# A nanobody at the paired prolines of a SnoaL-like protein

A proline at the start of a short loop is the landmark of this site. It directly follows another proline in the target, a bacterial SnoaL-like domain-containing protein, and aromatic side chains of the starting nanobody gather around the pair.

Target sequence: MTSKTPAAEPNDLGKYFIERANAGDVDGLVALYEPDAVLAFPPGNLATGHAEIREVYEQFLAAAPVLTPGRQHPVLVSNDLALTASTLTTGEVAVEIARRQPDGTWLWTLDQPVLIP

Starting nanobody: EVQLVESGGGVVQPGGSLRLSCAASGFTDDLREVYWYRQAAGIERELIASIWDDDFPFYVKSVKGRFTISRDNSENTMYLQMNSLRAEDTGLYYCAKPDPDNKNTVYNTADFLDYWGQGTLVTVSS

In silico complex, binder last:
Amino acid sequence: MTSKTPAAEPNDLGKYFIERANAGDVDGLVALYEPDAVLAFPPGNLATGHAEIREVYEQFLAAAPVLTPGRQHPVLVSNDLALTASTLTTGEVAVEIARRQPDGTWLWTLDQPVLIP
Amino acid sequence: EVQLVESGGGVVQPGGSLRLSCAASGFTDDLREVYWYRQAAGIERELIASIWDDDFPFYVKSVKGRFTISRDNSENTMYLQMNSLRAEDTGLYYCAKPDPDNKNTVYNTADFLDYWGQGTLVTVSS
Repeated sequence: MTSKTPAAEPNDLGKYFIERANAGDVDGLVALYEPDAVLAFPPGNLATGHAEIREVYEQFLAAAPVLTPGRQHPVLVSNDLALTASTLTTGEVAVEIARRQPDGTWLWTLDQPVLIP
Repeated sequence: EVQLVESGGGVVQPGGSLRLSCAASGFTDDLREVYWYRQAAGIERELIASIWDDDFPFYVKSVKGRFTISRDNSENTMYLQMNSLRAEDTGLYYCAKPDPDNKNTVYNTADFLDYWGQGTLVTVSS
């Protein structure tokens, strides 16, 4: 089952990421990103666009991770861009830039989930 | 002295296999992250496989399903098993790792990798 619920607020993206990753929902994870978004994950790898992002998450979920919701930081918004950030329970800091879409929902356009290793 | 040493390269026919080794010495941290790059003549080094946080092996599309990272913790050595080799796999193969104390590095390029071996040559030809 694939969740496609759009993010009404920028921090909905991180919440849906945890839910969809734990559900094994690759399509739902890819749906969090703009079609030409850039994901820097794992460290050393740059995935551009949905096809490459899907490949990363297919491999990531094959390792059967169990993700615990981390602490989401307050969102910083300027115009149609939002900086979202979370500190994960394992200590990693994830940072993303989300962009407001024409329908008012949000998608990630840049994602660096291992900002501090 | 901190050192990474690759070995196991050689000449092999298409369809053949090789196992590369990346042996680490002198590090104060364990070999939990290793990055395998290859460099064909005239091309920038490209990431081909990695293991991050000891639990997440990753492979780029061109090698996925043919190459496998493994580790021998007792020997502080990481391996790259390369099967179904093709002519385009010819190149110099490097292992690399970051210095966990280096804070001024961009993670979306190879520049975050502080330690590199000297490389081992793989030639795939008839």

All structures and binding outcomes here come from prediction, not measurement. Residues are numbered sequentially along each chain, without an antibody numbering scheme.

The landmark is target Pro43, contacted by binder Tyr35, Trp52 and Phe112. Binder Phe56 and Phe58, both in CDR2, lie between the target strand carrying Pro42 and the helix carrying Gln59. Every edit is made to the nanobody, on the running best.

## CDR2 between strand and helix

The first design is F58L, and predicted affinity falls far below the start. Phe58 lies against target Pro42, Asn45, Val56 and Gln59, whereas the leucine variant cannot be placed reliably on the target. Leucine is still hydrophobic, so the likely loss is the reach and flat face of the ring.

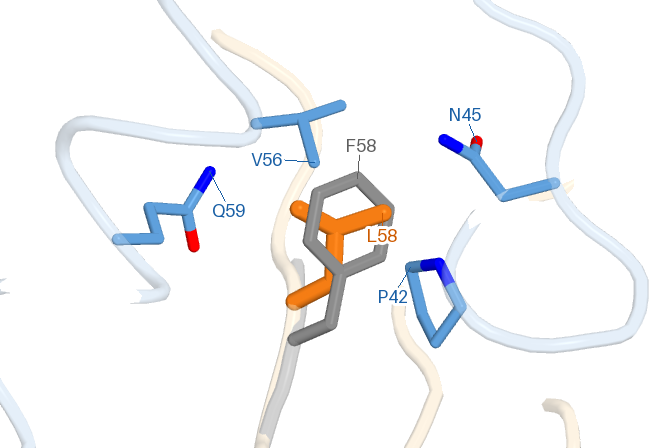
F58L beside target Pro42, Asn45, Val56 and Gln59, with the old side chain gray, the new one orange and target residues blue. Here and below, any dashes link polar atoms that lie close in one sampled model; only those that persist from model to model count as bonds in the text.

D55S+F58M+Y107N is expected to weaken the complex greatly. It replaces Asp55, which grazes target Ala63, along with the Phe58 ring and CDR3's Tyr107, which rests on target Pro117. No dependable binding mode emerges. Losing Phe58 is a reasonable suspect, but the edits cannot be separated.

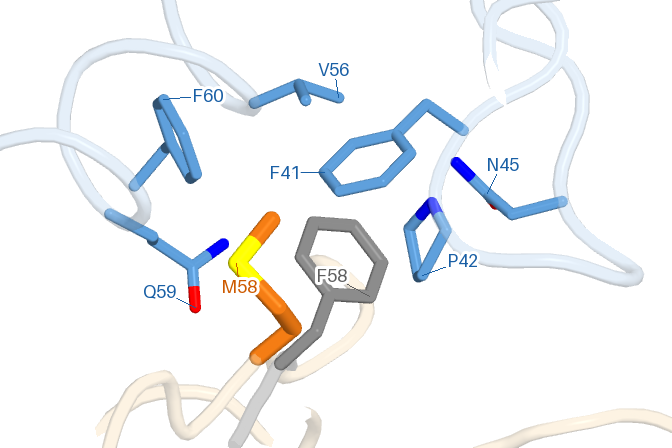
F58M among target Phe41, Pro42, Asn45, Val56, Gln59 and Phe60.

The W52R+D55L+F56L variant's modelled grip is looser than before. In CDR2, Trp52 covers target Phe41, Pro43 and Val114, and arginine trades that for a salt bridge with target Glu92. Phe56 meets target Phe41, Pro42, Gln59 and Phe60, while Leu56 sits further along the helix, on Ala62 and Ala63. Leu55 just brushes target Phe60, and framework Leu47 picks up target Gly44. These gains apparently do not repay the lost aromatic packing.

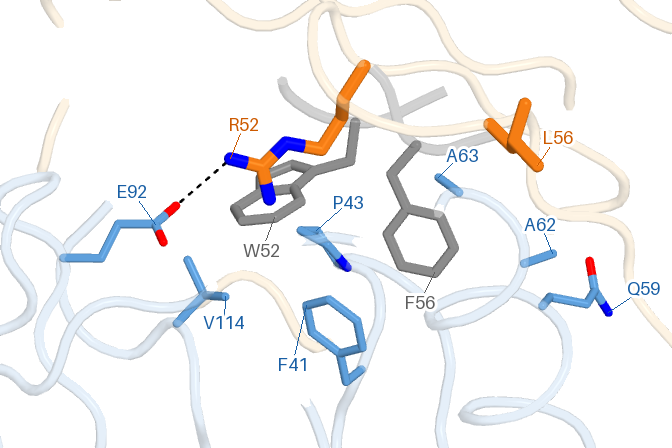
W52R and F56L with target Phe41, Pro43, Gln59, Ala62, Ala63, Glu92 and Val114.

With D55G, predicted affinity improves on the start, and this becomes the running best. Asp55 only grazes target Ala63 and glycine makes no lasting contact, so these contacts do not explain the gain. Glycine's backbone freedom may help CDR2 seat the neighbouring Phe56.

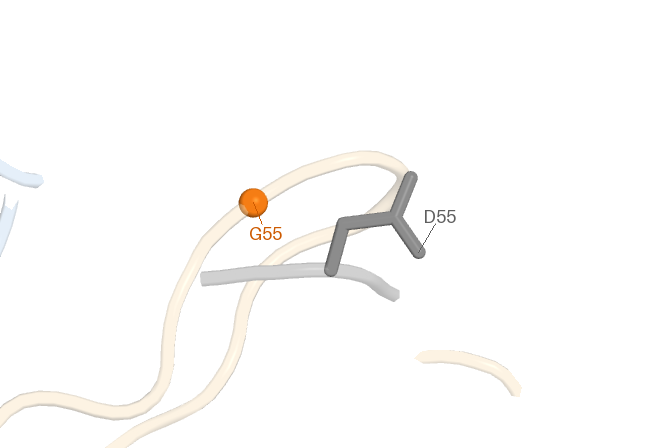
D55G, with no target residue near enough to draw.

F56H is expected to weaken the complex severely. The phenylalanine's packing on target Phe41, Pro42, Gln59 and Phe60 gives way to an uncertain placement of the whole binder. Histidine offers a smaller, more polar ring, probably a poor partner for this largely nonpolar patch.

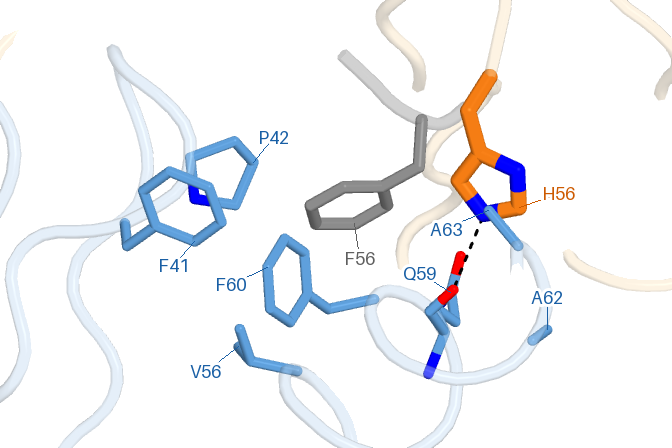
F56H near target Phe41, Pro42, Gln59 and Phe60.

## Around the proline loop

For W52F+F58S+Y107V, the computed grip is far looser. In the running best, Tyr107 lies on target Pro43, Val114 and Pro117, and its backbone hydrogen-bonds to that of target Gly44. The design removes this ring and Phe58's while shrinking Trp52, and no credible complex results. The combined loss of packing surface is a plausible cause.

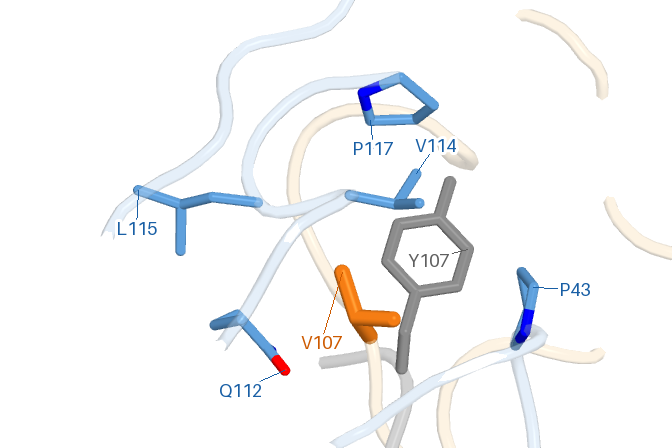
Y107V, with the variant laid onto the earlier design's pose, near target Pro43, Gln112, Val114, Leu115 and Pro117.

S50V brings a decline in predicted affinity. Ser50 of CDR2 lightly touches target Pro43. Valine packs against target Pro42, and binder Tyr35 gains a hydrogen bond to the Pro43 backbone. Added contacts do not account for a decline; perhaps a branched side chain crowds the prolines.

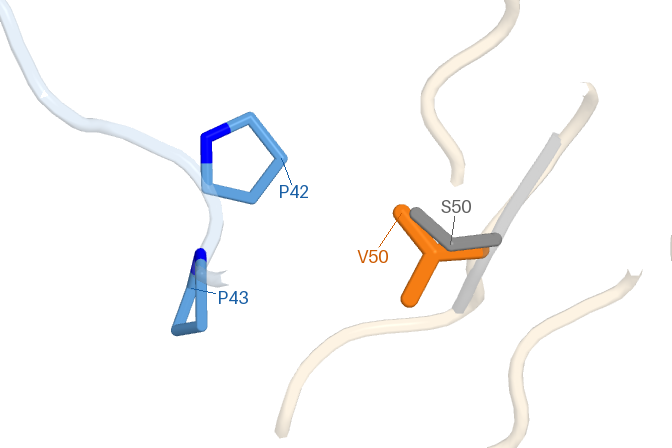
S50V beside target Pro42 and Pro43.

Y59T+Y107L+F112L is expected to weaken the complex. Binder residue 59 keeps its hydrogen bond to target Gln59, which it makes through the backbone. Neither CDR3 leucine holds a contact, however, so the packing of Tyr107 is lost, as is that of Phe112 on target Pro43 and Gly44. Binder Val106 finds target Leu115, while binder Lys64 stops packing on Gln59. The leucines may lack the reach of the rings, though neither is tested alone.

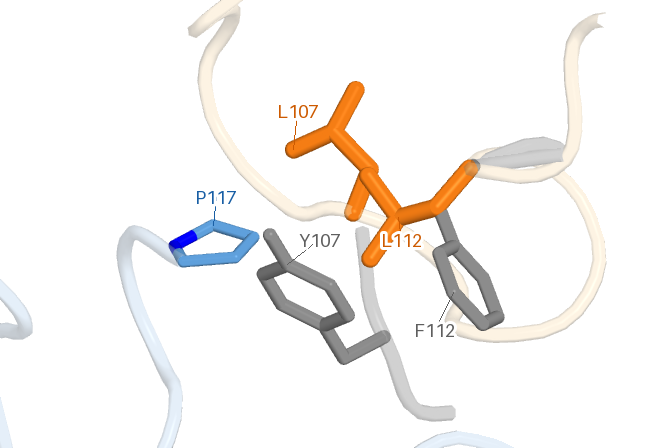
Y107L and F112L, with the old binder laid onto the new pose, and target Pro117.

## The helix face

The F56T variant's predicted grip is much looser than the running best's. Its position on the target is too uncertain to assign contacts. Threonine is short and partly polar, and presumably cannot span from target Phe41 to Phe60 as the ring does.

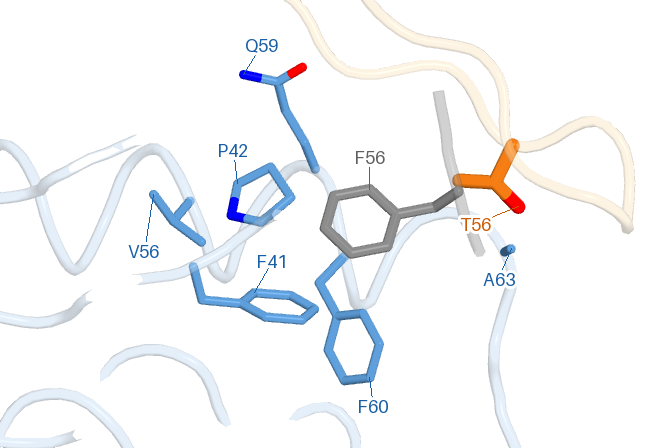
F56T among target Phe41, Pro42, Val56, Gln59, Phe60 and Ala63.

F58Y shows essentially no departure from the running best in predicted affinity, and is not kept. Tyrosine meets the same target residues: Pro42, Asn45, Val56 and Gln59. Set beside F58L, this suggests that the ring does the work and the hydroxyl is merely tolerated.

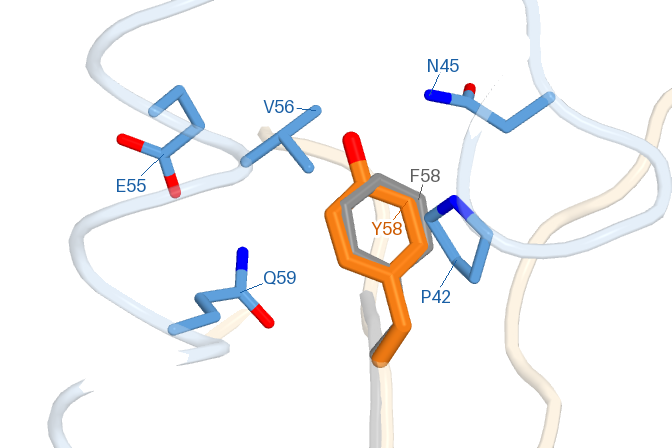
F58Y with target Pro42, Asn45, Glu55, Val56 and Gln59.

F56Y is expected to leave the complex about as strong as it was, so Phe56 stays. Tyrosine keeps target Phe60 but exchanges Phe41, Pro42 and Gln59 for Ala63 and Pro65. A six-membered ring seems able to find comparable packing toward the end of the helix.

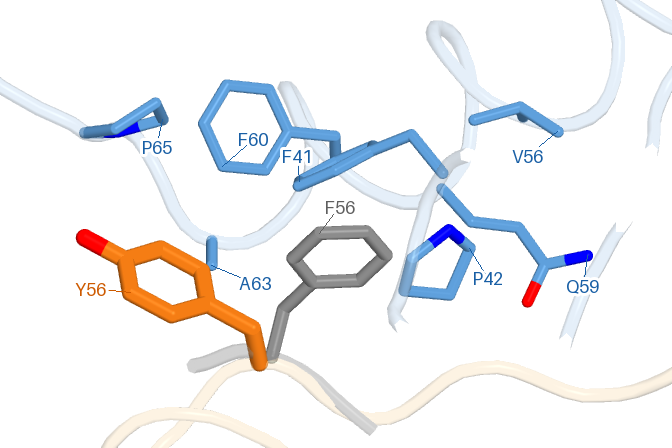
F56Y with target Phe41, Pro42, Gln59, Phe60, Ala63 and Pro65.

## CDR2 and CDR3 across the site

With F58L+T105R+T109V, the modelled grip is far looser. In CDR3, Thr105 has no persistent target contact and Thr109 only skims target Gly44. The variant has no trustworthy placement, just as with F58L alone on the starting design, so we learn little about the threonines.

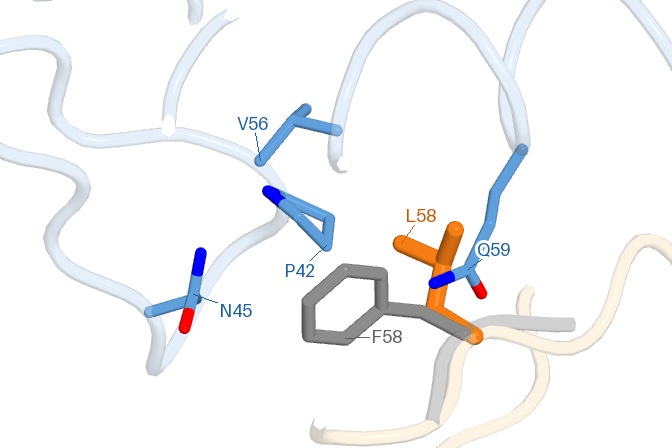
F58L, with the variant laid onto the earlier design's pose, beside target Pro42, Asn45, Val56 and Gln59.

W52Y+Y59H+T109G improves predicted affinity, and all three edits join D55G in the running best. Tyr52 preserves the tryptophan's packing on target Phe41, Pro43 and Val114 and adds a hydrogen bond to Glu92. His59 retains the backbone bond to target Gln59, and Gly109 still skims target Gly44. Elsewhere, binder Lys103 gains a hydrogen bond to the backbone of target Pro117, and binder Tyr107 loses its bond to Gly44. A ring that also reaches Glu92 is an attractive explanation, but no design isolates it.

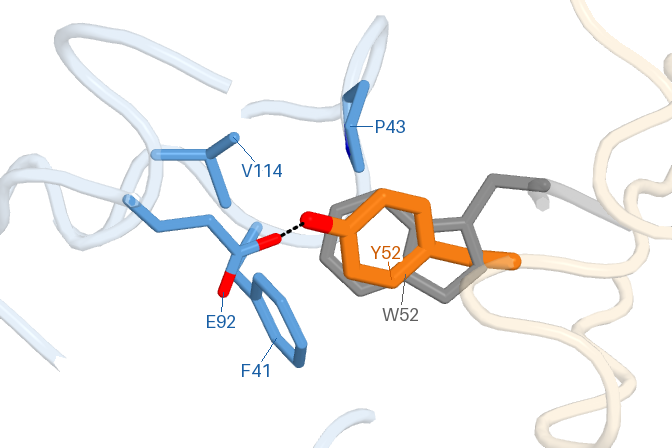
W52Y with target Phe41, Pro43, Glu92 and Val114.

F56Y+P57S+K103N is expected to weaken the complex sharply. Tyr56 leaves target Phe41, adds Ala63 and hydrogen-bonds to the Phe60 backbone. Pro57's light touch on target Gln59 and Ala63 shrinks to Gln59 with serine, and Asn103 drops the bond to Pro117.

The changes spread through the binder. Tyr52 loses target Phe41 and Glu92 and gains Pro42, both it and Tyr35 bond to the Pro43 backbone, and Leu47 comes off target Gly44. Since F56Y alone is about neutral on the earlier background, the cost may lie in losing the rigid proline, the lysine's bond, or the combination.

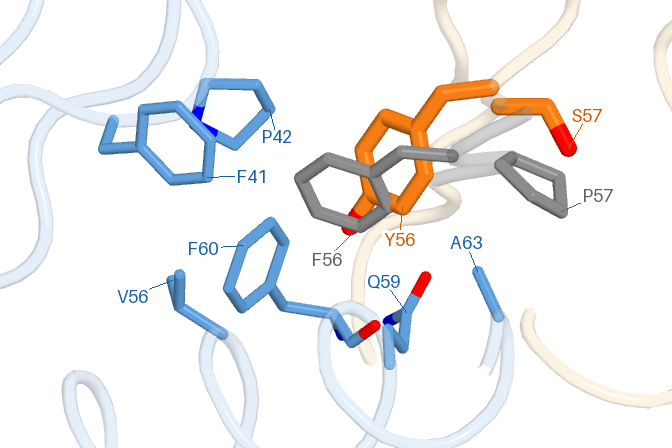
F56Y and P57S near target Phe41, Pro42, Val56, Gln59, Phe60 and Ala63.

The Y107T variant's predicted grip is tighter than before, and the edit is carried forward. By this stage Tyr107 has no stable target contact, and threonine only brushes target Gly44 and Gln112. Such faint contacts explain little, though shedding an idle bulky ring may let CDR3 settle.

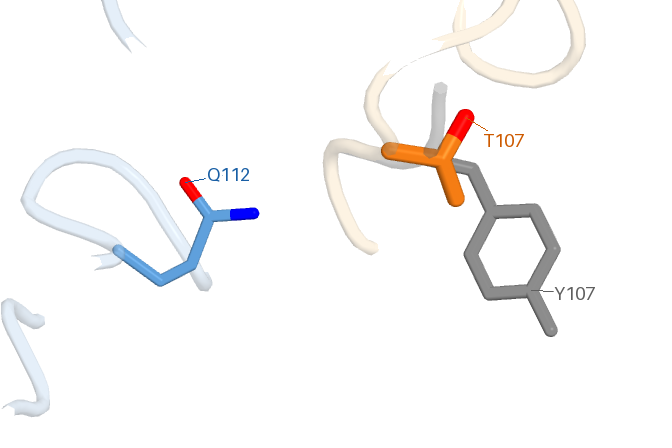
Y107T beside target Gln112.

F56M lowers predicted affinity from the running best. Methionine retains target Phe60 but gives up Phe41, Pro42 and Gln59. A flexible hydrophobic chain seems less able than a ring to bridge strand and helix.

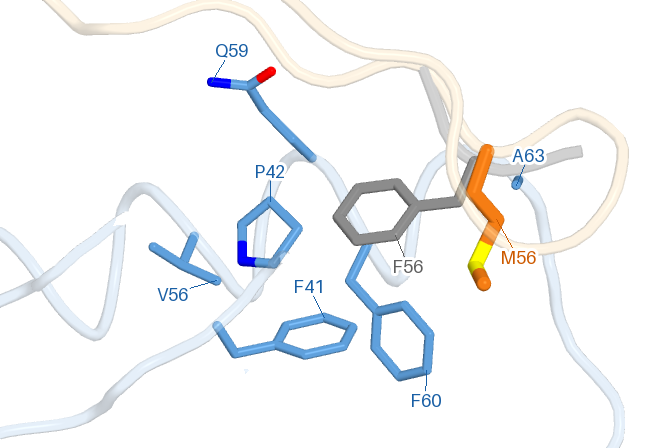
F56M among target Phe41, Pro42, Val56, Gln59, Phe60 and Ala63.

N104R is expected to leave binding about unchanged, and is not adopted. Asn104 of CDR3 has no regular partner on the target, and arginine only just reaches target Pro117, as befits a peripheral position.

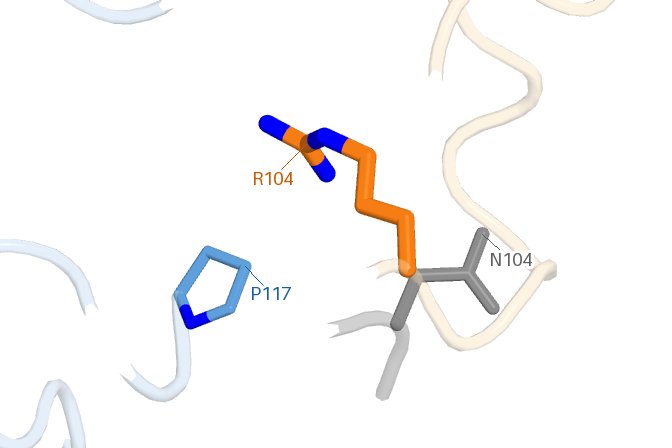
N104R near target Pro117.

## The whole interface

The best design overall is W52Y+D55G+Y59H+Y107T+T109G. It is predicted to bind far better than the start, and its interface is modelled with confidence.

Final nanobody: EVQLVESGGGVVQPGGSLRLSCAASGFTDDLREVYWYRQAAGIERELIASIYDDGFPFHVKSVKGRFTISRDNSENTMYLQMNSLRAEDTGLYYCAKPDPDNKNTVTNGADFLDYWGQGTLVTVSS

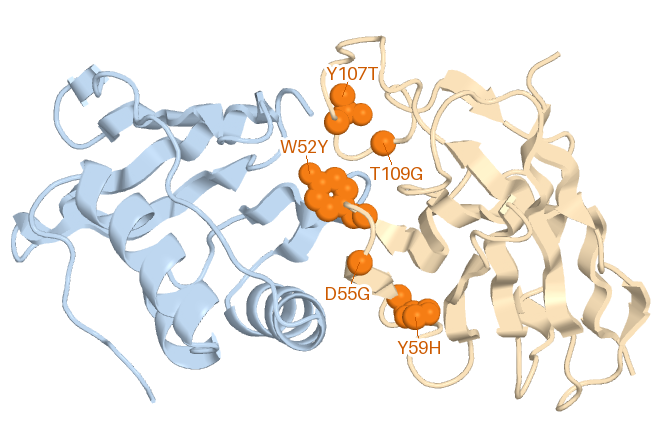
The final complex, with the target pale blue, the binder pale orange and side chains that differ from the start as orange spheres.

The predictions favor a binder that surrounds target Pro42 and Pro43 with aromatic rings. Binder positions 56 and 58 are the clearest cases: phenylalanine links strand to helix, and tyrosine as a single edit does about as well. At 52, the favored design has a tyrosine on target Phe41 and Pro43, though it arrives together with His59 and Gly109.

Binder Tyr35, Leu47 and Phe112 cover the target from Pro43 to Asn45. On the helix, the backbone of binder residue 59 bonds to target Gln59, and framework Lys64 forms a salt bridge with target Glu55. None of these is tested alone.

At the margins, the predictions prefer small residues: glycine at 55, threonine at 107 once the ring there is disengaged, and serine over valine at 50. Above all, they argue against replacing the rings at 56 and 58 with aliphatic or smaller polar side chains, and against assuming that a new salt bridge or hydrogen bond will make up for lost packing.